Researcher: The target is a phage tail protein, with this sequence: MAISFLVSSNSTVNIYLSFDPSIQLDDDQRTEYLTTGVFNGIAQEDATKFTLKALSPAEREEAEMKAGSFTRSELGRLLWIESPDDDKEKATWHHALSEEEKQALSSYQAYLNRVYLEMIDASLVSIDGEDANLESIQTIRPEAHRIQAITELVLHIQRISLVGDVGK

The starting design is an 85-residue minibinder: SSEEEEEEEEEEVLSKIRKLFPEAKKKILELFKLLEKIEEALADDDDEDDREDLYKSKDQTFAKIMDILFELEKEARKIIRKYRQ

In silico complex, binder last:
């Protein structure tokens, strides 16, 4: 198996989103791509190419600061982890939360969203060779695809950033 | 040589980190499928209460994904920190 991780923290990688209509990945290939970075699918010429750079620990910390690290609610995080998976149980559980607990949960969710957008903003070099910004990501529709795009970009950013950290 | 020892240590650390990712990514892929089902339900449902519940479910699904990503990075950094002392 070819090693798909970068050996240098200064390198960039090009990635595709797994739901891009111009690429073909089955479920096993998608899992492999997201876990290892090895793309065994087919990409047509018009597939959208995202160029990412690794983030250092300092750049990751900066993203957290820009997201407002003082707003990260530890109570909100614990509430989220302990929330029931079943929709009916979750609704009852959420209804029973105090206003403070509801605010903490909402604050944690908002903080995480901001952190990941800041990480993408810091890591995204270009889209199809052109300077890029977050607006291109935030306009993706349907919303499920926007969420998937953010998630996949963060997975790739984490992968290349952690490889770089180990090599230092 | 010390270069060979560093490469062996790095590979051991990468192996530990690699073991963290498959389970979390499998869960994320399941959550992606849930998001698609929520979007399909929203396309077919015009009841305001049902739609509000579906939007809340979508937001909560996204929050679960984000928490998994956060915990994965946090655990991976702990492994790296232990190795570097």
């Amino acid at each position: 198996m070819a090693i798909s991780f970068l050996v240098s923290s200064n390198s960039t990688v090009n990635i595709y989103l797994s739901f891009d209509p111009s690429i073909q990945l089955d479920d096993d290939q998608r899992t492999e791509y997201l876990t290892t970075g090895v793309f065994n699918g087919i990409a047509q010429e018009d597939a959208t190419k995202f160029t990412l750079k690794a983030l250092s620990p300092a750049e990751r910390e900066e993203a957290e600061m820009k997201a407002g690290s003082f707003t990260r609610s530890e109570l909100g995080r614990l509430l989220w982890i302990e929330s029931p998976d079943d929709d009916k149980e979750k609704a009852t559980w959420h209804h029973a939360l105090s206003e403070e607990e509801k605010q903490a949960l909402s604050s944690y969710q908002a903080y995480l969203n901001r952190v990941y957008l800041e990480m993408i903003d810091a890591s995204l070099v270009s889209i199809d060779g052109e300077d890029a910004n977050l607006e291109s990501i935030q306009t993706i529709r349907p919303e499920a695809h926007r969420i998937q795009a953010i998630t996949e970009l963060v997975l790739h950013i984490q992968r290349i950033s952690l490889v770089g950290d180990v090599g230092k | 040589s010390s270069e060979e020892e560093e490469e062996e240590e790095e590979e051991e650390v990468l192996s530990k980190i690699r073991k963290l990712f498959p389970e979390a990514k499998k869960k994320i892929l399941e959550l992606f499928k849930l998001l698609e089902k929520i979007e399909e339900a929203l396309a077919d449902d015009d009841d305001e209460d049902d739609r509000e519940d579906l939007y809340k479910s979508k937001d909560q699904t996204f929050a679960k994904i984000m928490d998994i990503l956060f915990e994965l990075e946090k655990e991976a950094r702990k492994i790296i920190r232990k190795y570097r002392q």

Where does it sit?

Modeller: Its two helices lie across a mostly helical site, which includes the target's stretch from Glu143 to Val166 and patches around Leu34, Trp80 and Tyr116. All the structures and binding outcomes here come from computation, not from experiment.

Researcher: What does E10K+D67L do?

Modeller: The pair is predicted to improve binding, so this mutant becomes the parent for further mutations. In the first helix, Lys10 rests on target Val166 as the glutamate does. In the second, Leu67 keeps the aspartate's contact with target Trp80 but gives up its hydrogen bond to Tyr108. A nonpolar side chain may suit the tryptophan ring better, though neither mutation can be credited alone.

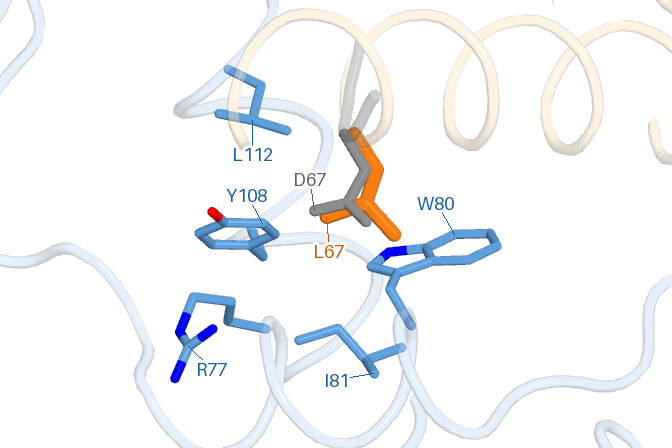
D67L beside target Arg77, Trp80, Ile81, Tyr108 and Leu112, with the old side chain gray, the new one orange and target residues blue. Dashes in these pictures mark polar contacts in a single prediction; only those that persist from model to model count as bonds in the text.

Researcher: And I17L+L29F, both in the first helix?

Modeller: The predicted effect is strongly negative. Position 17 only grazes target Val166 either way, while Phe29 presses against target Arg30, Thr31 and Leu34, which the leucine just brushes. Binder Leu14 also loses target Val163. The ring may be too bulky, but either mutation could be responsible.

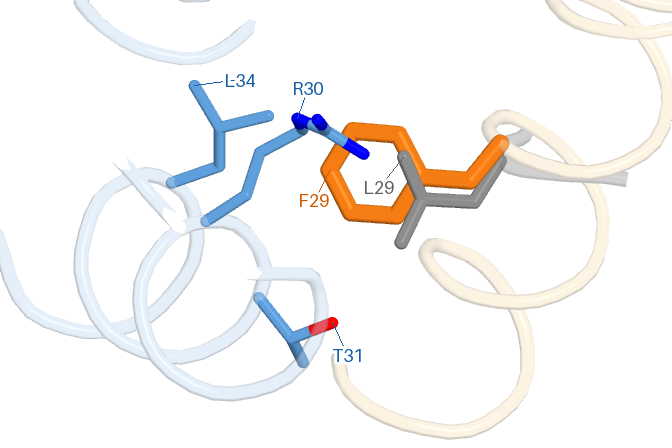
L29F with target Arg30, Thr31 and Leu34.

Researcher: What about R77Q, in the second helix?

Modeller: It is expected to hurt. Glutamine removes a positive charge near target Arg60 and hydrogen-bonds to Asp165, but binder Glu73 loses its packing against target Gln158, as does binder Arg84 against Asp165. Those losses may outweigh the local gain.

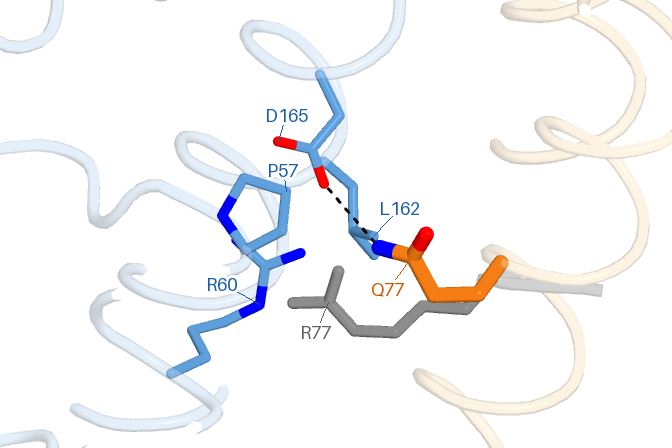
R77Q with target Pro57, Arg60, Leu162 and Asp165.

Researcher: How does V13H fare?

Modeller: It is computed to be highly unfavorable. Binder Val13 sits against target Val166, whereas histidine finds no lasting contact, and neighboring Leu14 loses target Val163 and Val166. The larger, more polar ring probably disrupts a small hydrophobic cluster.

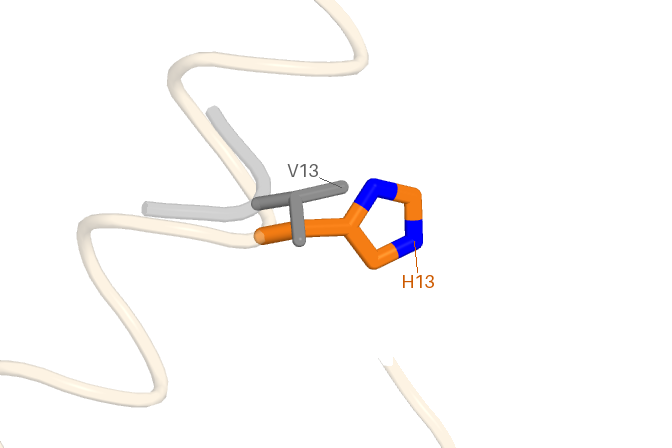
V13H, with the old binder laid onto the new pose and no target residue near enough to draw.

Researcher: What happens with E73I?

Modeller: It is predicted to impair binding severely. Binder Glu73 forms a salt bridge with target Arg60 and a hydrogen bond with Gln158, and an isoleucine side chain can make neither. That is a plausible cause, but the mutant cannot be placed reliably on the target, so its contacts are unknown.

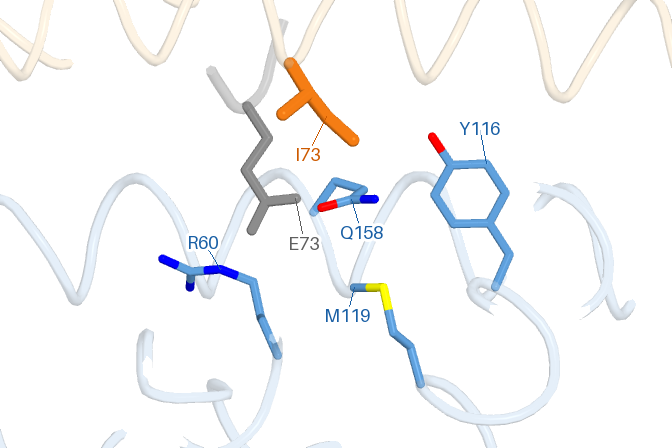
E73I with target Arg60, Tyr116, Met119 and Gln158.

Researcher: And the same substitution in the first helix, E36I?

Modeller: The predicted effect is negative. Glu36 only skims target Gln148 in the parent, and isoleucine does little more with Ala144 and Gln148. Binder Glu39 ends up near the similarly charged target Glu143, which may contribute, but the contacts give no clear explanation.

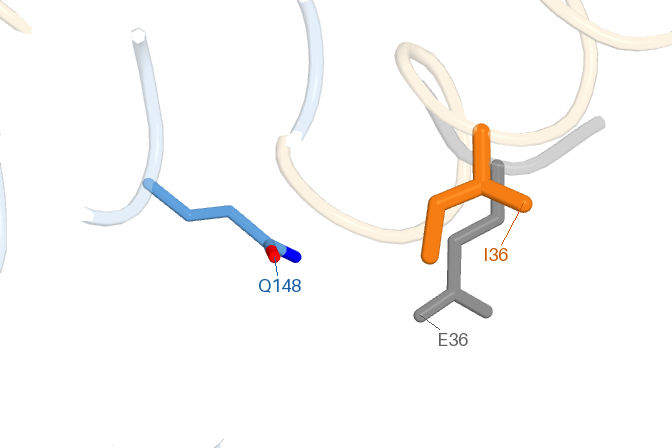
E36I with target Gln148.

Researcher: What does E71L do?

Modeller: Predicted binding is essentially unchanged, and the parent stays. Binder Glu71 lies at the fringe of target Arg77 and Ile81, and leucine has no stable partner. Contacts elsewhere shift in both directions, so this position seems to contribute little.

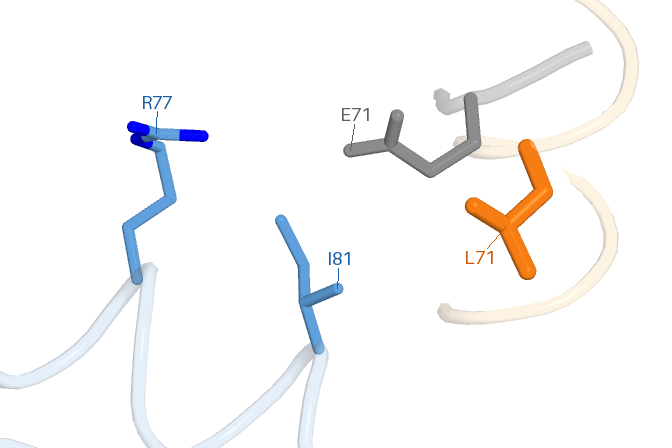
E71L with target Arg77 and Ile81.

Researcher: What about K10L?

Modeller: That mutation is expected to hurt. Both side chains lie against target Val166, but binder Leu14 loses target Val163. The lost positive charge might matter, although Lys10 has no salt bridge to support that idea.

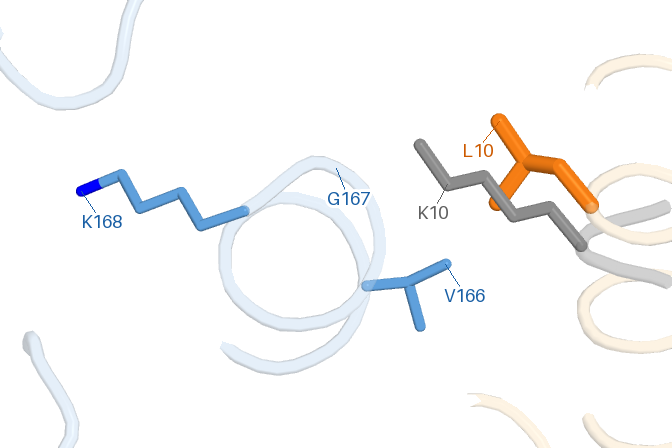
K10L with target Val166, Gly167 and Lys168.

Researcher: How about reversing a charge with E39K?

Modeller: It is computed to be very unfavorable. Binder Glu39 nestles against target Ala144 and hydrogen-bonds to its backbone, while lysine merely brushes His145. Binder Phe32 and Ile65 also lose target Thr151. Lysine's side chain cannot accept a hydrogen bond, so this end of the first helix probably loses an anchor.

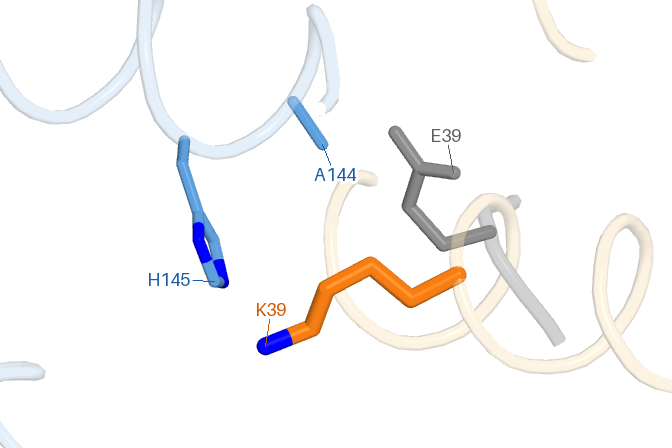
E39K with target Ala144 and His145, the old binder laid onto the new pose.

Researcher: What does L67M do?

Modeller: It is expected to help, and this mutant is the new parent. Methionine lies against target Trp80 just as leucine does, and its flexible, sulfur-bearing chain may fit the ring better. Other contacts rearrange too: binder Phe62 trades target Ile150 for Asn113, and binder Leu29 gains target Leu34.

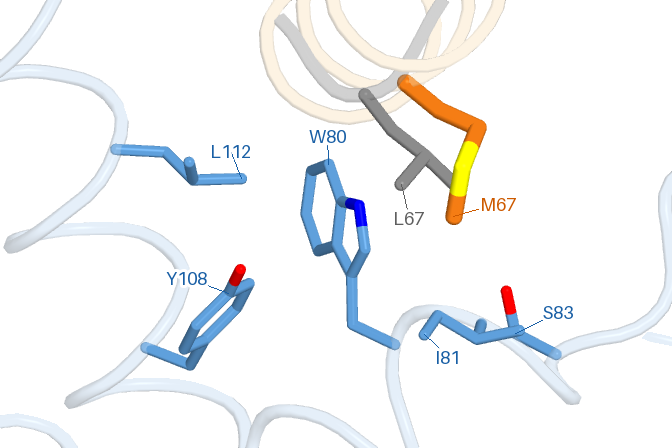
L67M with target Trp80, Ile81, Ser83, Tyr108 and Leu112.

Researcher: And E39D?

Modeller: The predicted effect is neutral, so Glu39 stays. The shorter aspartate no longer reaches target Pro142 or crowds the charge of Glu143, and it keeps the hydrogen bond to the Ala144 backbone. Taken with E39K, this suggests that the carboxylate matters more than chain length.

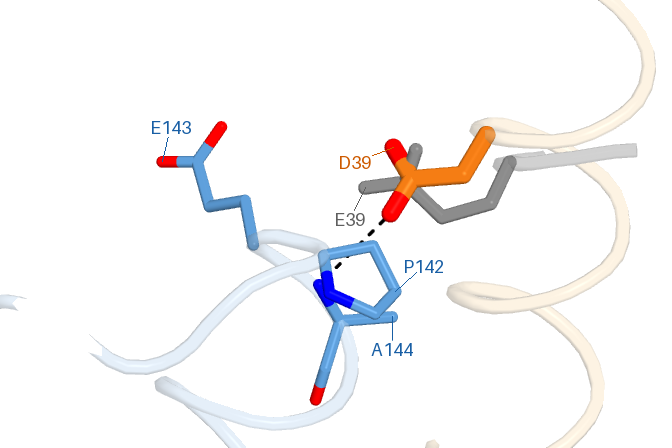
E39D with target Pro142, Glu143 and Ala144.

Researcher: How does K25T fare, in the first helix?

Modeller: It is predicted to improve binding and is carried forward. Lys25 hydrogen-bonds to the backbone of target Leu34 and touches Leu34, Thr35 and Leu155. Threonine bonds to Thr35 instead and fits against Thr31, Leu34 and Thr35. Binder Ile17 and Phe21 gain target Leu162 and Arg159, respectively, so the compact side chain may let the helix settle more snugly.

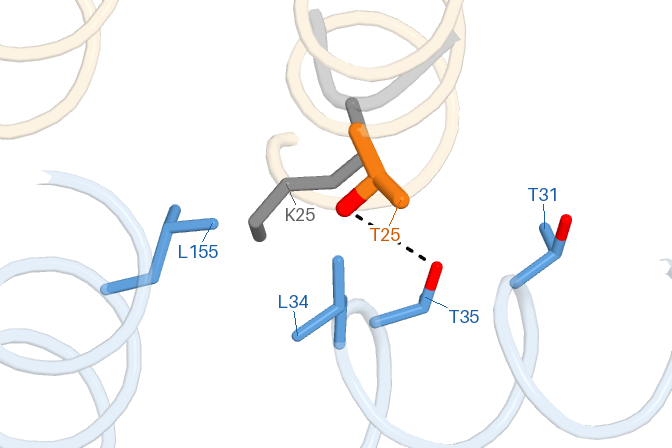
K25T with target Thr31, Leu34, Thr35 and Leu155.

Researcher: What about P22Y+R84E?

Modeller: Together they are computed to be about neutral, and neither is kept. Position 22 switches from target Thr35 to Thr31. Glu84 hardly reaches target Asp165, giving up the arginine's salt bridge and backbone hydrogen bond, while binder Phe21 gains target Gln158 and Leu162. Gains and losses may cancel, but the separate effects are unknown.

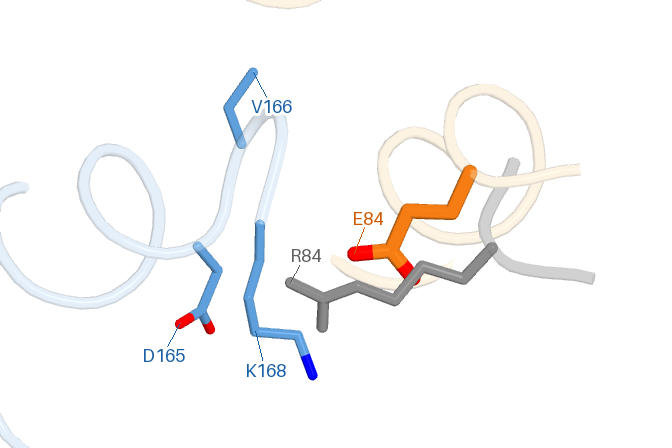
R84E with target Asp165, Val166 and Lys168.

Researcher: And A63S, in the second helix?

Modeller: It is expected to make no real difference, so alanine stays. Ala63 only grazes target Trp80 and Gln109, while serine hydrogen-bonds to Gln109. That bond may simply repay the cost of taking the hydroxyl out of water.

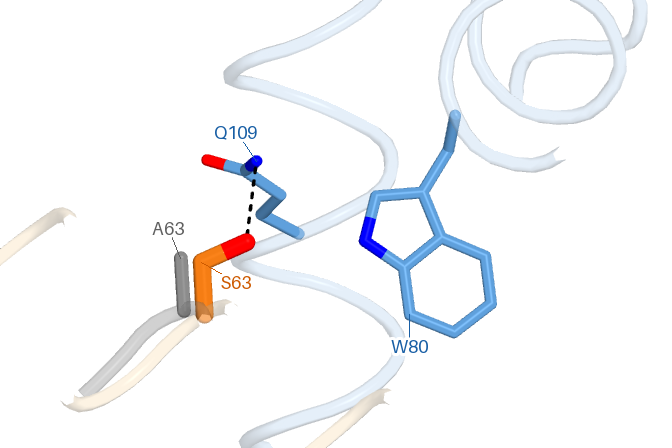
A63S with target Trp80 and Gln109.

Researcher: What happens with K10R?

Modeller: Predicted binding holds steady, and the parent keeps lysine. Arginine preserves both the contact with target Val166 and the positive charge. Set beside K10L, this fits a preference for a long, basic side chain.

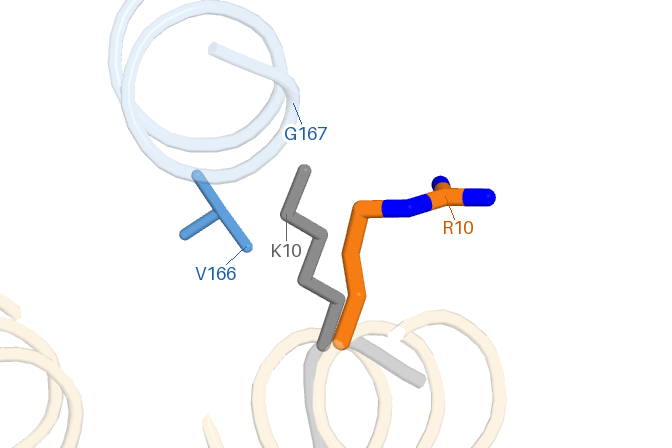
K10R with target Val166 and Gly167.

Researcher: What does I80H do, near the end of the second helix?

Modeller: It is predicted to impair binding. Histidine keeps the isoleucine's contacts with target Asp165 and Val166 and adds a hydrogen bond to the Asp165 backbone. However, binder Arg84 loses its own bond to that backbone, and binder Ile17 loses target Leu162. The mutant seems to swap one bond for another while offering Val166 a more polar neighbor.

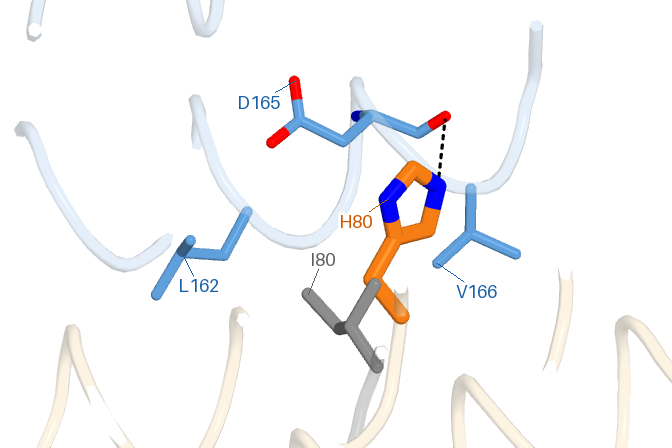
I80H with target Leu162, Asp165 and Val166.

Researcher: And E39D+R84H?

Modeller: The predicted effect is negligible, and the parent stands. Asp39 still bonds to the backbone of target Ala144, and His84 to that of Asp165, though without the arginine's salt bridge. Since E39D alone is also neutral in an earlier parent, that bridge appears dispensable.

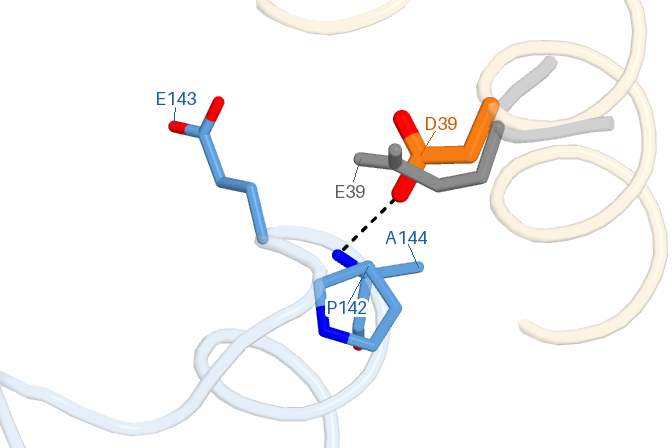
E39D with target Pro142, Glu143 and Ala144.

Researcher: Which design comes out best overall?

Modeller: The one carrying E10K+K25T+D67M relative to the start. It is predicted to bind far better than the starting design, and its interface is modelled with confidence. Its sequence is: SSEEEEEEEKEEVLSKIRKLFPEATKKILELFKLLEKIEEALADDDDEDDREDLYKSKDQTFAKIMMILFELEKEARKIIRKYRQ

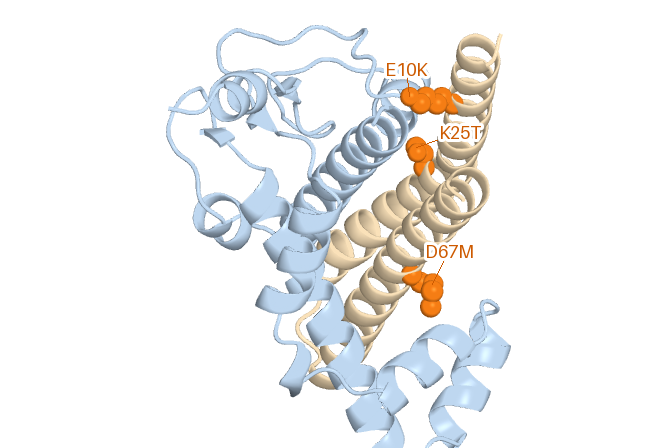
The final complex, with the target pale blue, the binder pale orange and side chains that differ from the start as orange spheres.

Researcher: So what does this target want from a binder?

Modeller: The predictions favor a hydrophobic face held by a few polar anchors. Binder Ile28, Phe32, Leu35, Phe62, Ile65 and Leu69 cover target Ile147, Thr151 and Leu155, while binder Met66 and Phe70 meet target Trp80, Leu112 and Tyr116, although no mutant tests that core. Around it, they favor methionine at binder position 67 against Trp80, threonine at 25 beside target Thr35, and, around target Val166, aliphatic residues at 13 and 80 with lysine or arginine at 10. The apparent anchors are acidic: either carboxylate at 39 for the target's Ala144 backbone, and glutamate at 73 for its Arg60.

The predictions disfavor lysine at 39, isoleucine at 73 or 36, histidine at 13 or 80, leucine at 10, glutamine at 77, and I17L+L29F together. Positions 63, 71 and probably 84 are more tolerant. An added hydrogen bond is not enough in itself, and appears to pay only when the surrounding packing holds.